# Notes on a nanobody against an archaeal RNase P protein

The most distinctive residue of this site is a glutamate. It sits on a β-strand beside an isoleucine, with more greasy side chains and an asparagine nearby. A binder here has to satisfy a negative charge and cover an oily surface at the same time.

The target is Ribonuclease P protein component 1 from Archaea, part of the enzyme that trims the leading end of precursor tRNAs. The sequence used may be one domain of it. The binder is a nanobody, a single antibody domain that reaches its target mainly through three loops, CDR1 to CDR3. Every structure and every effect below was computed with a structure prediction model, and no experiment has confirmed any of them.

Target sequence: MTWVNIIGKEARIIESSNPNMVGIQGRIIDETKKTLIIMGRKKLVIPKDTVNLMIDGRIFYGRELLGRPVERISRGDRR

Starting nanobody: DVQLVESGGGLVQPGGSLRLSCAASESLSSLRIVAWYRQGPGEQRELVAVIARSGLIEYADSVKGRFTISRDNAKNMVYLLMSNLRPEDTAVYYCNRGQDGPWGQGTQVTVSS

Here is the predicted structure of the unmutated complex.
């Protein structure tokens, strides 16, 4: 597992199926199973499986962050 | 299934320059991300630079202003131009698709007098 808890960490969207999202930066303030809630200039709801992100200097495919932290702990070491 | 192969490492004096190459086995334009990582002796592997298909580029703070990542889609190559090299840049350098593995053999960069 790459991350146990991403809430409170700074993230930058480095690639997305929606080009308007590329380059957006903000703090992850909440998440659902399938979305990230990022506070930048305003609150954004980002589908996890549509983006690649940099979080704390590490790159993620957003699909690696699917599920909540407890669920990721259960399957995290496979990646 | 695209394979990425690192090359271009070597021995260089402090202050010197090297250009690393990351060769893709297929069209580079199909990859969302290409990233360079490095691992020094006894160190954890760390991200150095990333280039997205969109053209967005990010660098680790430790290399900003000294390293330049670039992409040549016609040649299916990603380059890391390293300038003003320091002994602490000594590491095995790897390129991949921005995932935590699998890792190739890498290319050794040694900065020493």
């Amino acid at each position: 597992m790459t991350w146990v808890n991403i809430i409170g960490k700074e993230a930058r969207i480095i690639e997305s199926s929606n080009p308007n999202m590329v380059g957006i930066q903000g703090r992850i303030i909440d998440e659902t199973k399938k979305t990230l809630i990022i506070m930048g200039r305003k609150k954004l709801v980002i589908p996890k499986d549509t983006v690649n992100l940099m979080i704390d200097g590490r790159i993620f495919y957003g699909r690696e962050l699917l599920g909540r932290p407890v669920e990721r702990i259960s399957r995290g070491d496979r990646r | 299934d695209v394979q990425l192969v690192e090359s271009g490492g070597g021995l260089v004096q402090p202050g010197g320059s090297l250009r690393l190459s990351c060769a893709a086995s297929e069209s580079l334009s199909s990859l969302r991300i290409v990233a360079w990582y490095r691992q020094g002796p006894g160190e954890q592997r760390e991200l150095v630079a990333v280039i997205a298909r969109s053209g967005l580029i990010e660098y680790a703070d430790s290399v900003k202003g000294r390293f330049t990542i670039s992409r040549d889609n016609a040649k299916n190559m990603v380059y890391l131009l390293m300038s003003n090299l320091r002994p602490e840049d000594t590491a095995v350098y790897y390129c991949n698709r921005g995932q935590d593995g699998p890792w190739g053999q890498g290319t050794q960069v040694t900065v020493s007098s």

Residues are numbered straight along each chain, not by an antibody scheme. The glutamate is E15 of the target, and its greasy surroundings are I14, V22, M54, I59 and Y61.

In the starting model, CDR1 of the binder placed R32 against E15, with side-chain hydrogen bonds to N52 and to the backbone of T50, while I33 lay on I14 and N52. In CDR2, R53 formed a salt bridge with E15, S54 hydrogen-bonded to it, L56 covered I14 and V22, and E58 paired with R12. In CDR3, the backbone of R97 bonded to Y61, and Q99 rested on the same tyrosine.

## A35→L/S54→V

The mutant A35→L/S54→V ranked far worse than the starting design, which stayed the best design so far. A35, in CDR1, had only grazed I59. S54, in CDR2, had bonded to E15 through both its backbone and its side chain, and had also touched V22. With the substitutions in place, the model no longer settled on a reliable binding arrangement, so there were no new contacts to read. Both new side chains are larger and greasier than the old ones, and that added bulk may have been hard to fit. The two were changed together, so neither can be blamed alone.

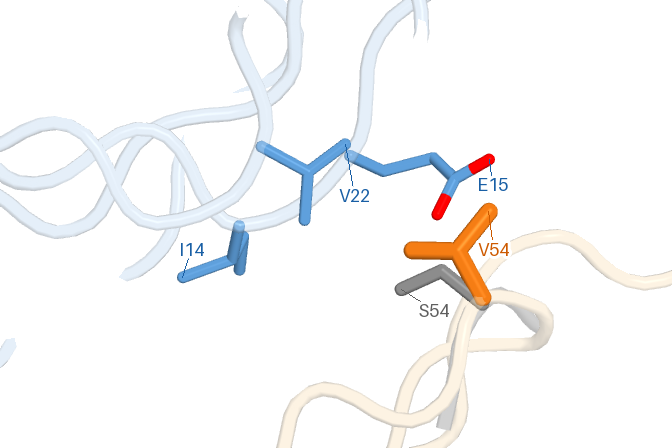
Close-up of S54→V laid onto the earlier design's pose, with the old side chain in gray, the new one in orange and target residues I14, E15 and V22 in blue. Throughout, dashed lines are the polar contacts of just the one model drawn; the description keeps to bonds found in a majority of the models.

## R32→K/A52→T

The mutant R32→K/A52→T ranked better and became the best design so far. Before the change, R32 lay on E15 and hydrogen-bonded to N52 and the backbone of T50, while A52 touched E15 alone. Afterwards K32 kept its place on E15 but gave up those hydrogen bonds, and T52 reached both E15 and I14. I33 also gained Y61, whereas S54 lost its bonds to E15. Threonine carries a methyl and a hydroxyl on a small side chain, which plausibly suits a spot between a greasy residue and a charged one. How much each substitution contributed is unknown.

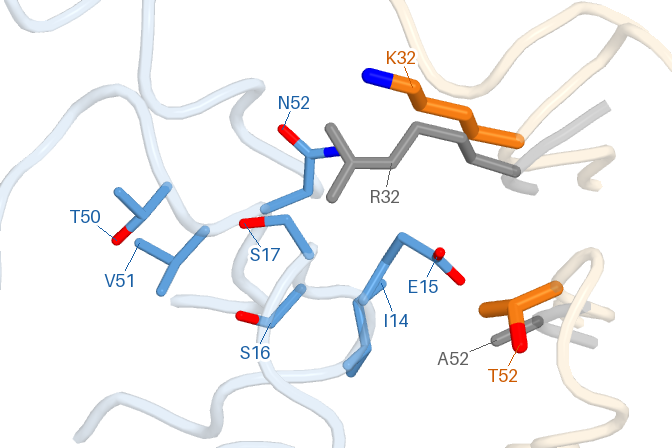
Close-up of R32→K and A52→T, with target residues I14, E15, T50 and N52 among those drawn.

## S54→G

The mutant S54→G was expected to be a stronger binder than its parent, and it became the best design so far. By this stage S54 no longer held E15 and had no lasting contact with the target, so the substitution cost nothing visible. G54 made no steady contact either. The contacts therefore do not explain the gain. One possibility is that glycine, with no side chain, simply sat more easily in the loop.

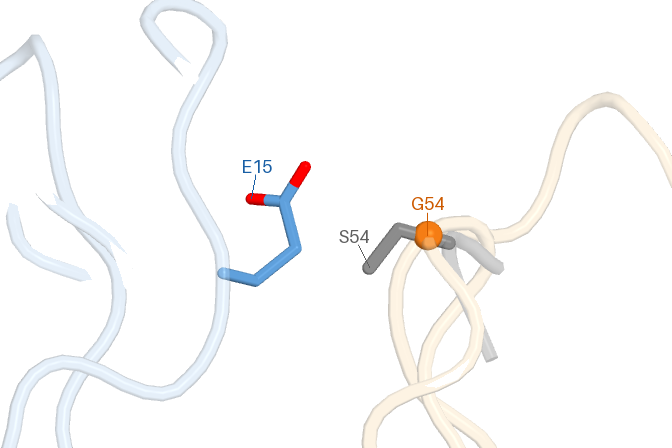
Close-up of S54→G in CDR2, with target residue E15 drawn.

## G101→A

With G101→A, the modelled interaction became far weaker, and the best design so far was kept. G101 lies in CDR3 and had no steady contact with the target, yet adding a single methyl group left the model without a trustworthy placement of the binder. No lost contact accounts for this. Glycine can adopt backbone shapes that alanine disfavors, so the loop may have depended on that freedom.

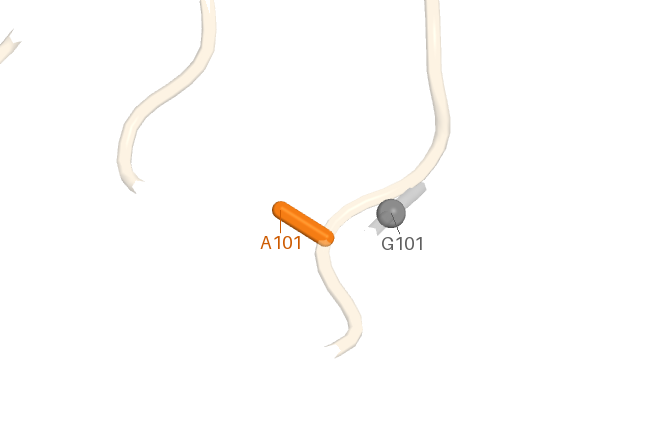
Close-up of G101→A in CDR3, where no target residue is close enough to be drawn.

## D100→N

The mutant D100→N ranked about level with its parent, so the best design so far did not change. D100, also in CDR3, had no steady partner on the target. N100 only brushed R58 and R79. The substitution removed a negative charge while keeping a similar size, and since that charge was not engaging anything at this stage, a near-neutral result is unsurprising.

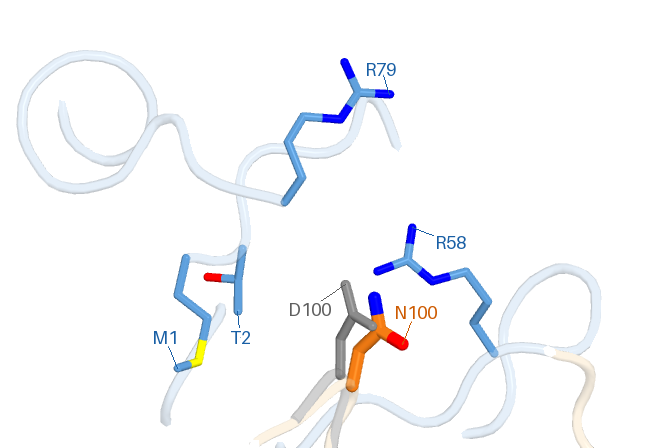
Close-up of D100→N, with target residues M1, T2, R58 and R79 drawn.

## V50→I/T52→S

The mutant V50→I/T52→S ranked far worse and was not carried forward. V50, at the start of CDR2, had rested on I59, and T52 had bridged I14 and E15. Isoleucine is one carbon larger than valine, and serine is threonine without its methyl group. These are modest substitutions, yet the predicted complex lost its definition. The missing methyl may have weakened the hold on I14, but the pair was tested together and the fault could lie at either position.

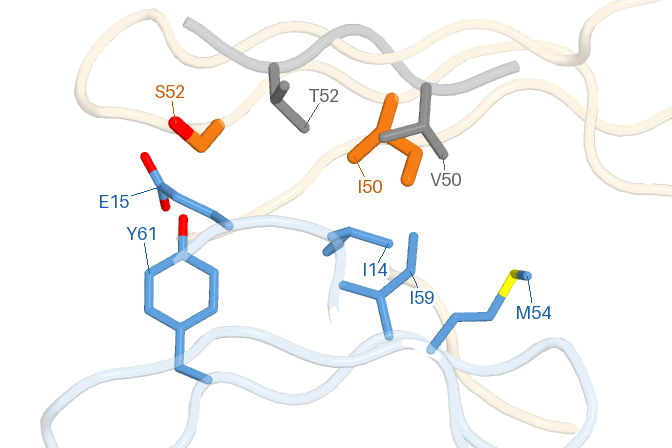
Close-up of V50→I and T52→S, with target residues I14, E15, M54, I59 and Y61 drawn.

## I33→V/D100→N

The mutant I33→V/D100→N was expected to be a far weaker binder, and the best design so far stood. I33, in CDR1, had by now settled against E15, N52, I59 and Y61, while D100 still had no steady contact. In the mutant, no dependable pose remained. D100→N had just proved about neutral by itself on this same background, which points to I33→V as the likely cause. Valine is one carbon shorter, and it may have filled the greasy contact less well.

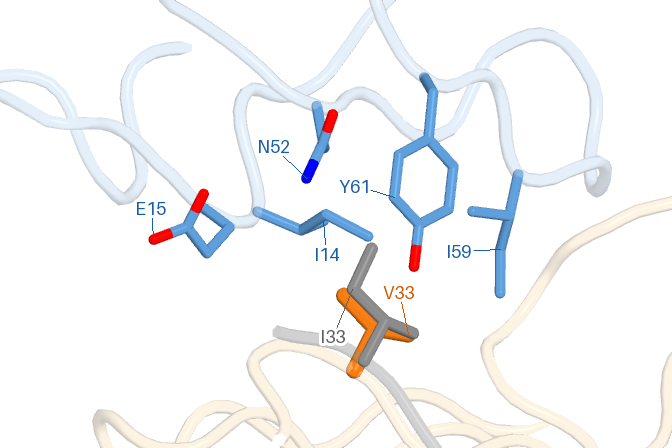
Close-up of I33→V, with target residues I14, E15, N52, I59 and Y61 drawn.

## K32→R/T52→A

The mutant K32→R/T52→A, which restored the starting residues at both positions, ranked worse and was set aside. R32 formed a salt bridge with E15 and a hydrogen bond to N52, and nearby R53 gained a salt bridge with E15 too. On the other side of the ledger, A52 kept E15 but lost I14. More polar contacts did not mean a better rank. The lost contact with I14 may be part of the reason, though the paired substitutions leave this open.

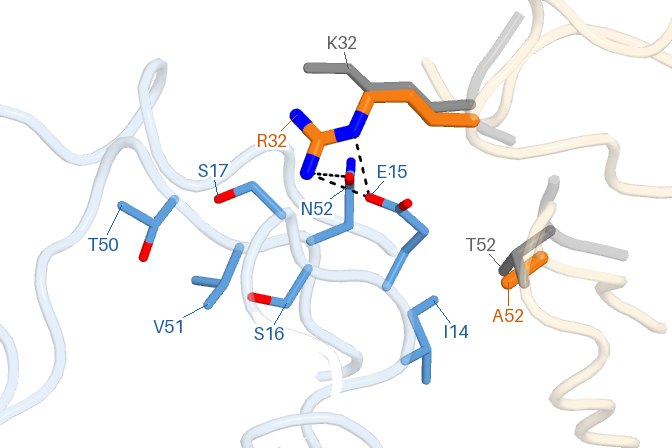
Close-up of K32→R and T52→A, with target residues I14, E15, T50 and N52 among those drawn.

## V50→A/T52→N

With V50→A/T52→N, the modelled interaction was far weaker, and the best design so far remained in place. V50 had been lying on I59, and T52 on I14 and E15. Alanine offers less greasy surface than valine, while asparagine is more polar than threonine and has no methyl group. The model gave no convincing arrangement for the mutant. A poorer match to the greasy neighbors is a reasonable guess, but the two positions cannot be separated here.

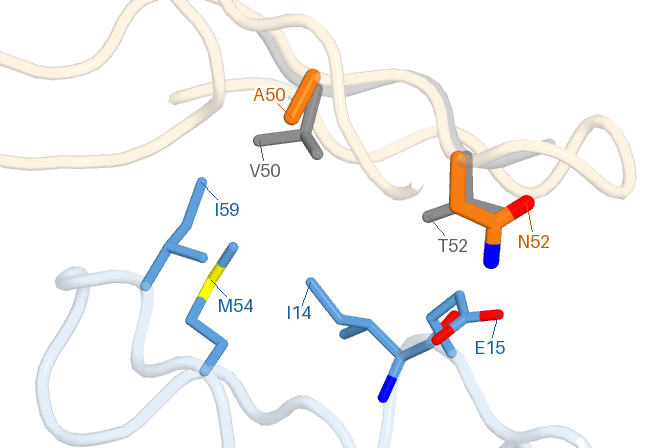
Close-up of V50→A and T52→N laid onto the earlier design's pose, with target residues I14, E15, M54 and I59 drawn.

## T52→I

The mutant T52→I ranked far worse, so T52 was retained. This substitution was made alone, which makes it more informative about the position. T52 had touched both I14 and E15. Isoleucine is greasy enough for I14, but it is larger than threonine and has no hydroxyl, and the predicted binding arrangement became unreliable. The likely inference is that this spot needs a side chain that is both small and partly polar.

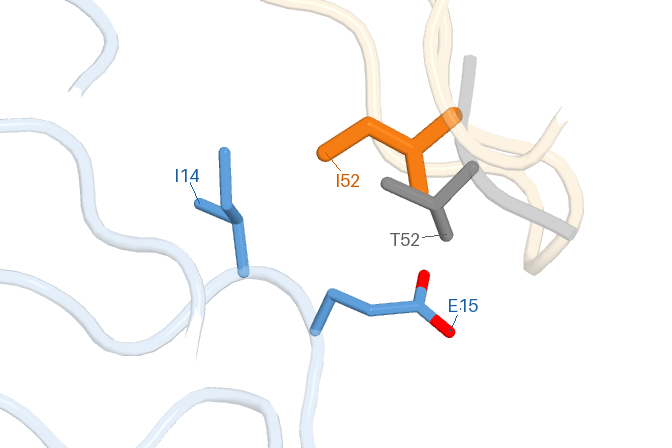
Close-up of T52→I, with target residues I14 and E15 drawn.

## Q99→P

The mutant Q99→P was expected to be a far weaker binder and was not adopted. Q99, in CDR3, had lain against Y61 and hydrogen-bonded to E64, a residue on a target helix. Proline has no amide on its side chain and cannot replace that bond. It also stiffens the backbone. The model could not place this mutant with any assurance, and the loss of the polar side chain is one plausible reason.

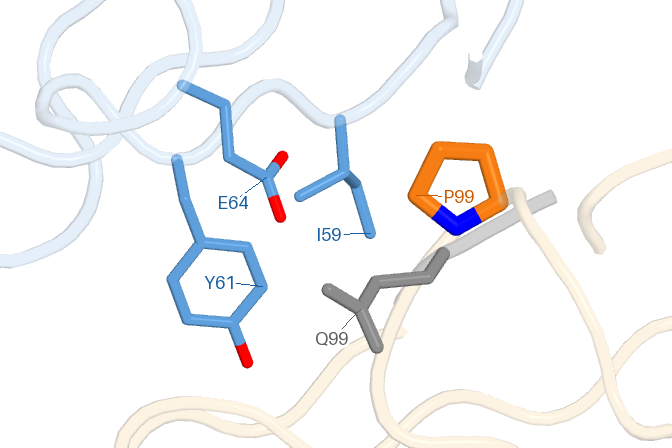
Close-up of Q99→P laid onto the earlier design's pose, with target residues I59, Y61 and E64 drawn.

## I33→G

The mutant I33→G ranked far worse, leaving the best design so far unchanged. I33 had been in contact with E15, N52, I59 and Y61. Glycine has no side chain to put there, and the complex was no longer predicted with confidence. Losing the greasy side chain that covered I59 and Y61 probably explains much of this.

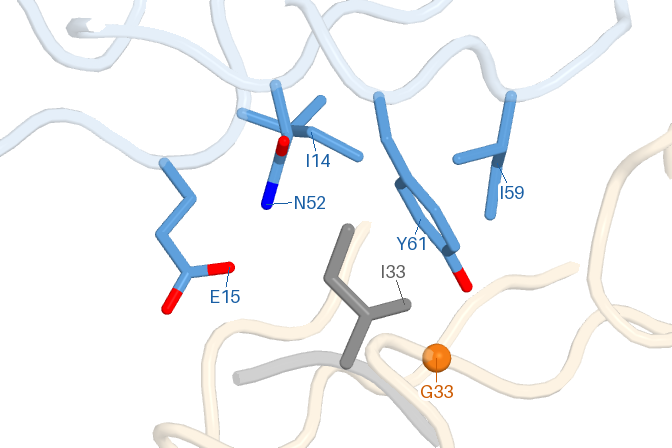
Close-up of I33→G, with target residues I14, E15, N52, I59 and Y61 drawn.

## G98→S

The mutant G98→S ranked better and became the best design so far. G98, in CDR3, had only skimmed I59 and Y61, whereas S98 sat firmly on I59. Its neighbor Q99 now rested on R58 and I59, and its side chain hydrogen-bonded to the backbone of I59. There were losses as well: L47 and V50 let go of I59, and E58 let go of M54. Serine is small enough to lie close to the strand, and its added contact may have helped CDR3 settle there.

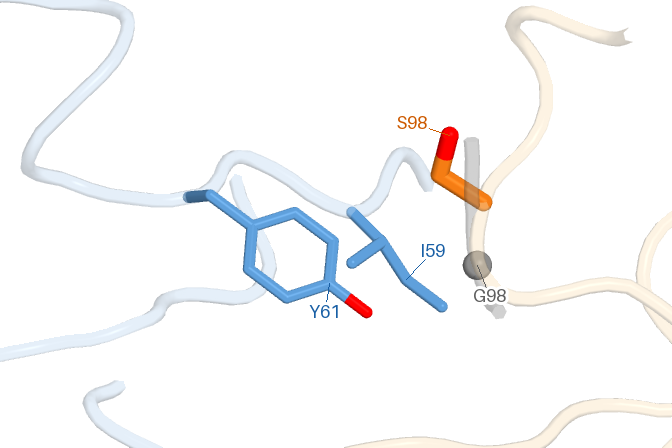
Close-up of G98→S, with target residues I59 and Y61 drawn.

## L56→P

With L56→P, the modelled interaction got weaker, and the best design so far was kept. L56, in CDR2, had covered I14 and V22, two greasy target residues. P56 made only marginal contact with them. V50 regained I59, but I33 lost E15. Proline is more compact than leucine and probably could not cover the same greasy surface.

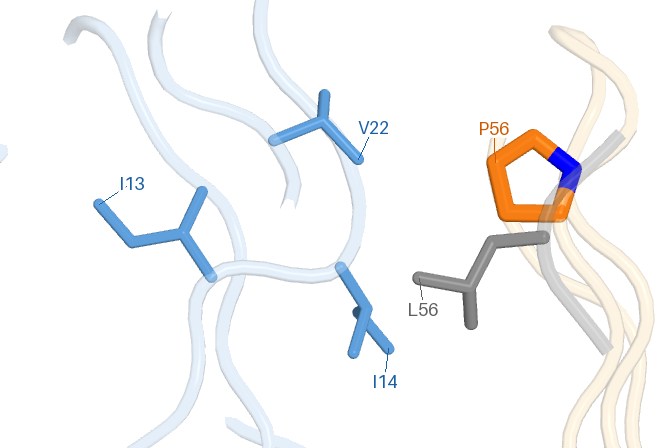
Close-up of L56→P, with target residues I13, I14 and V22 drawn.

## K32→L/I33→L

The mutant K32→L/I33→L ranked far worse and was dropped. K32 had lain along E15, and I33 had touched I14, E15, N52, I59 and Y61. Leucine at 32 removes a positive charge next to a glutamate. Leucine at 33 keeps the size and greasiness of isoleucine but branches at a different point. No credible pose survived. The lost charge is a reasonable suspect, though the change of shape at 33 may matter just as much.

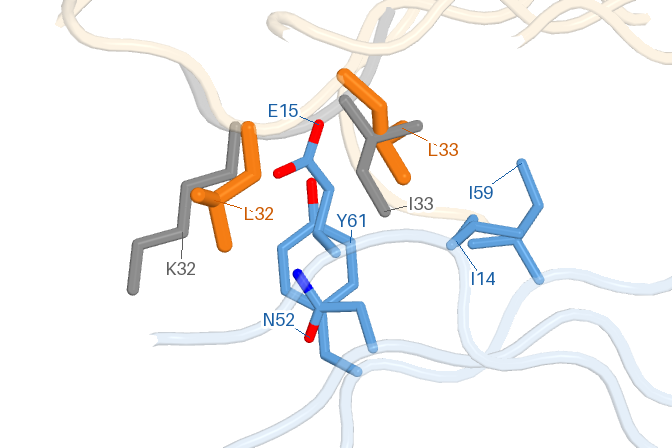
Close-up of K32→L and I33→L, with target residues I14, E15, N52, I59 and Y61 drawn.

## K32→D/L56→M

The mutant K32→D/L56→M was expected to be a weaker binder, and the best design so far held its place. M56 stayed on I14 and V22, just as L56 had. D32 hydrogen-bonded to N52 and formed a salt bridge with R63 of the target, but it also put a negative charge next to E15. The backbone of R53 gained a hydrogen bond to E15, and I33 lost its contact there. Repulsion between D32 and E15 probably outweighed the new partners, although the substitution at 56 was not tested separately.

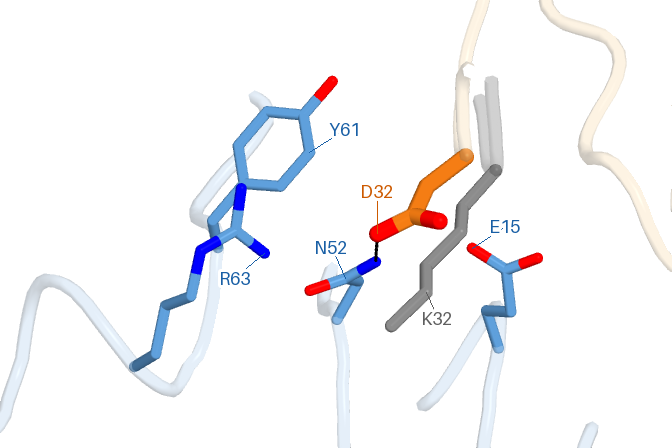
Close-up of K32→D, with target residues E15, N52, Y61 and R63 drawn.

## Q99→P, with S98 in place

Tested again on the newer background, Q99→P ranked far worse, and Q99 was kept. The residue now had different partners: it lay on R58 and I59, and its side chain hydrogen-bonded to the backbone of I59. Proline cannot make that side-chain bond either. Once more the model found no secure placement, so the earlier inference about the polar side chain held in a second setting.

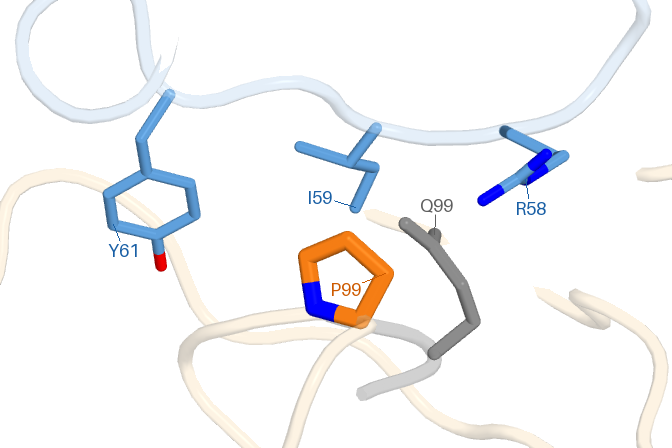
Close-up of Q99→P, with target residues R58, I59 and Y61 drawn.

## I33→A

With I33→A, the modelled interaction became far weaker, and the substitution was rejected. I33 had been touching I14, E15, N52, I59 and Y61. Alanine is greasy but short, and the predicted complex again lost its definition. The simplest inference is that a small stub leaves much of this greasy surface uncovered.

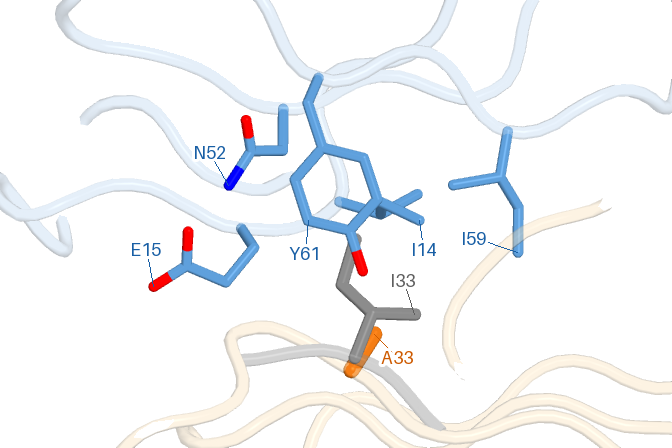
Close-up of I33→A laid onto the earlier design's pose, with target residues I14, E15, N52, I59 and Y61 drawn.

## The final design

The best design overall was the one reached with G98→S. It carried R32→K, A52→T, S54→G and G98→S relative to the start, ranked far better than the start, and had a confidently predicted interface.

Final nanobody: DVQLVESGGGLVQPGGSLRLSCAASESLSSLKIVAWYRQGPGEQRELVAVITRGGLIEYADSVKGRFTISRDNAKNMVYLLMSNLRPEDTAVYYCNRSQDGPWGQGTQVTVSS

In this model D100 also formed a salt bridge with R58, despite lying near the like-charged E64. D100→N was not retested on this background, so its earlier neutral result may not carry over.

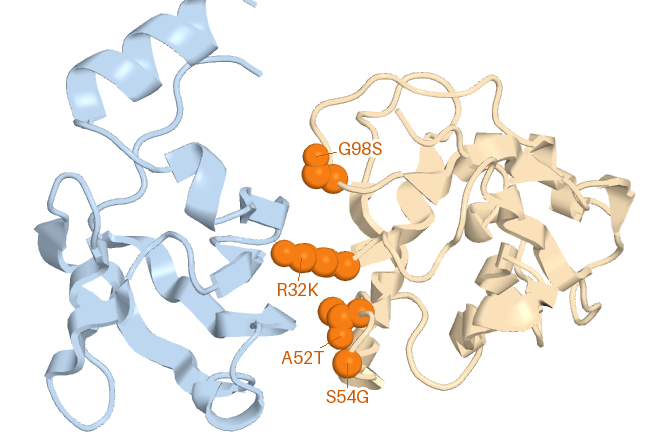
The whole final complex, with the target in pale blue, the binder in pale orange and the side chains that differ from the start shown as orange spheres.

## What this target wants from a binder

The predictions favor a greasy CDR1 residue at the center of the interface. Isoleucine at 33 met I14, I59 and Y61 as well as E15 and N52. Glycine and alanine each failed there alone, and valine very probably did too. Leucine also failed, but alongside a change at 32. Shortening this side chain is the clearest thing to avoid.

Next to E15, they favor a positive charge at 32. Lysine was in the best design, while aspartate and leucine appeared only in mutants that ranked lower, each with a second substitution. Arginine made more polar contacts than lysine without ranking better, but it too was changed along with position 52, so a preference between the two remains unproven.

At 52, between I14 and E15, they favor threonine, which is small and partly polar. Isoleucine failed alone. Alanine, serine and asparagine also lost ground, though always with another substitution. The changes at V50 came paired with changes at 52, so the advice to leave V50 alone is only cautious.

At 56, a side chain long and greasy enough to cover I14 and V22 is favored. Leucine did this, and proline did not. Methionine kept the contacts, but its own effect is unknown.

In CDR3, the predictions favor serine at 98, resting on I59, and glutamine at 99, whose side chain can hydrogen-bond to the target. Proline at 99 is best avoided. Glycine seems worth keeping at 101 although it touches nothing, and glycine at 54 ranked above serine once serine had lost its hold on E15. These last two are reminders that a loop residue can matter without touching the target, and that a list of contacts does not explain every result.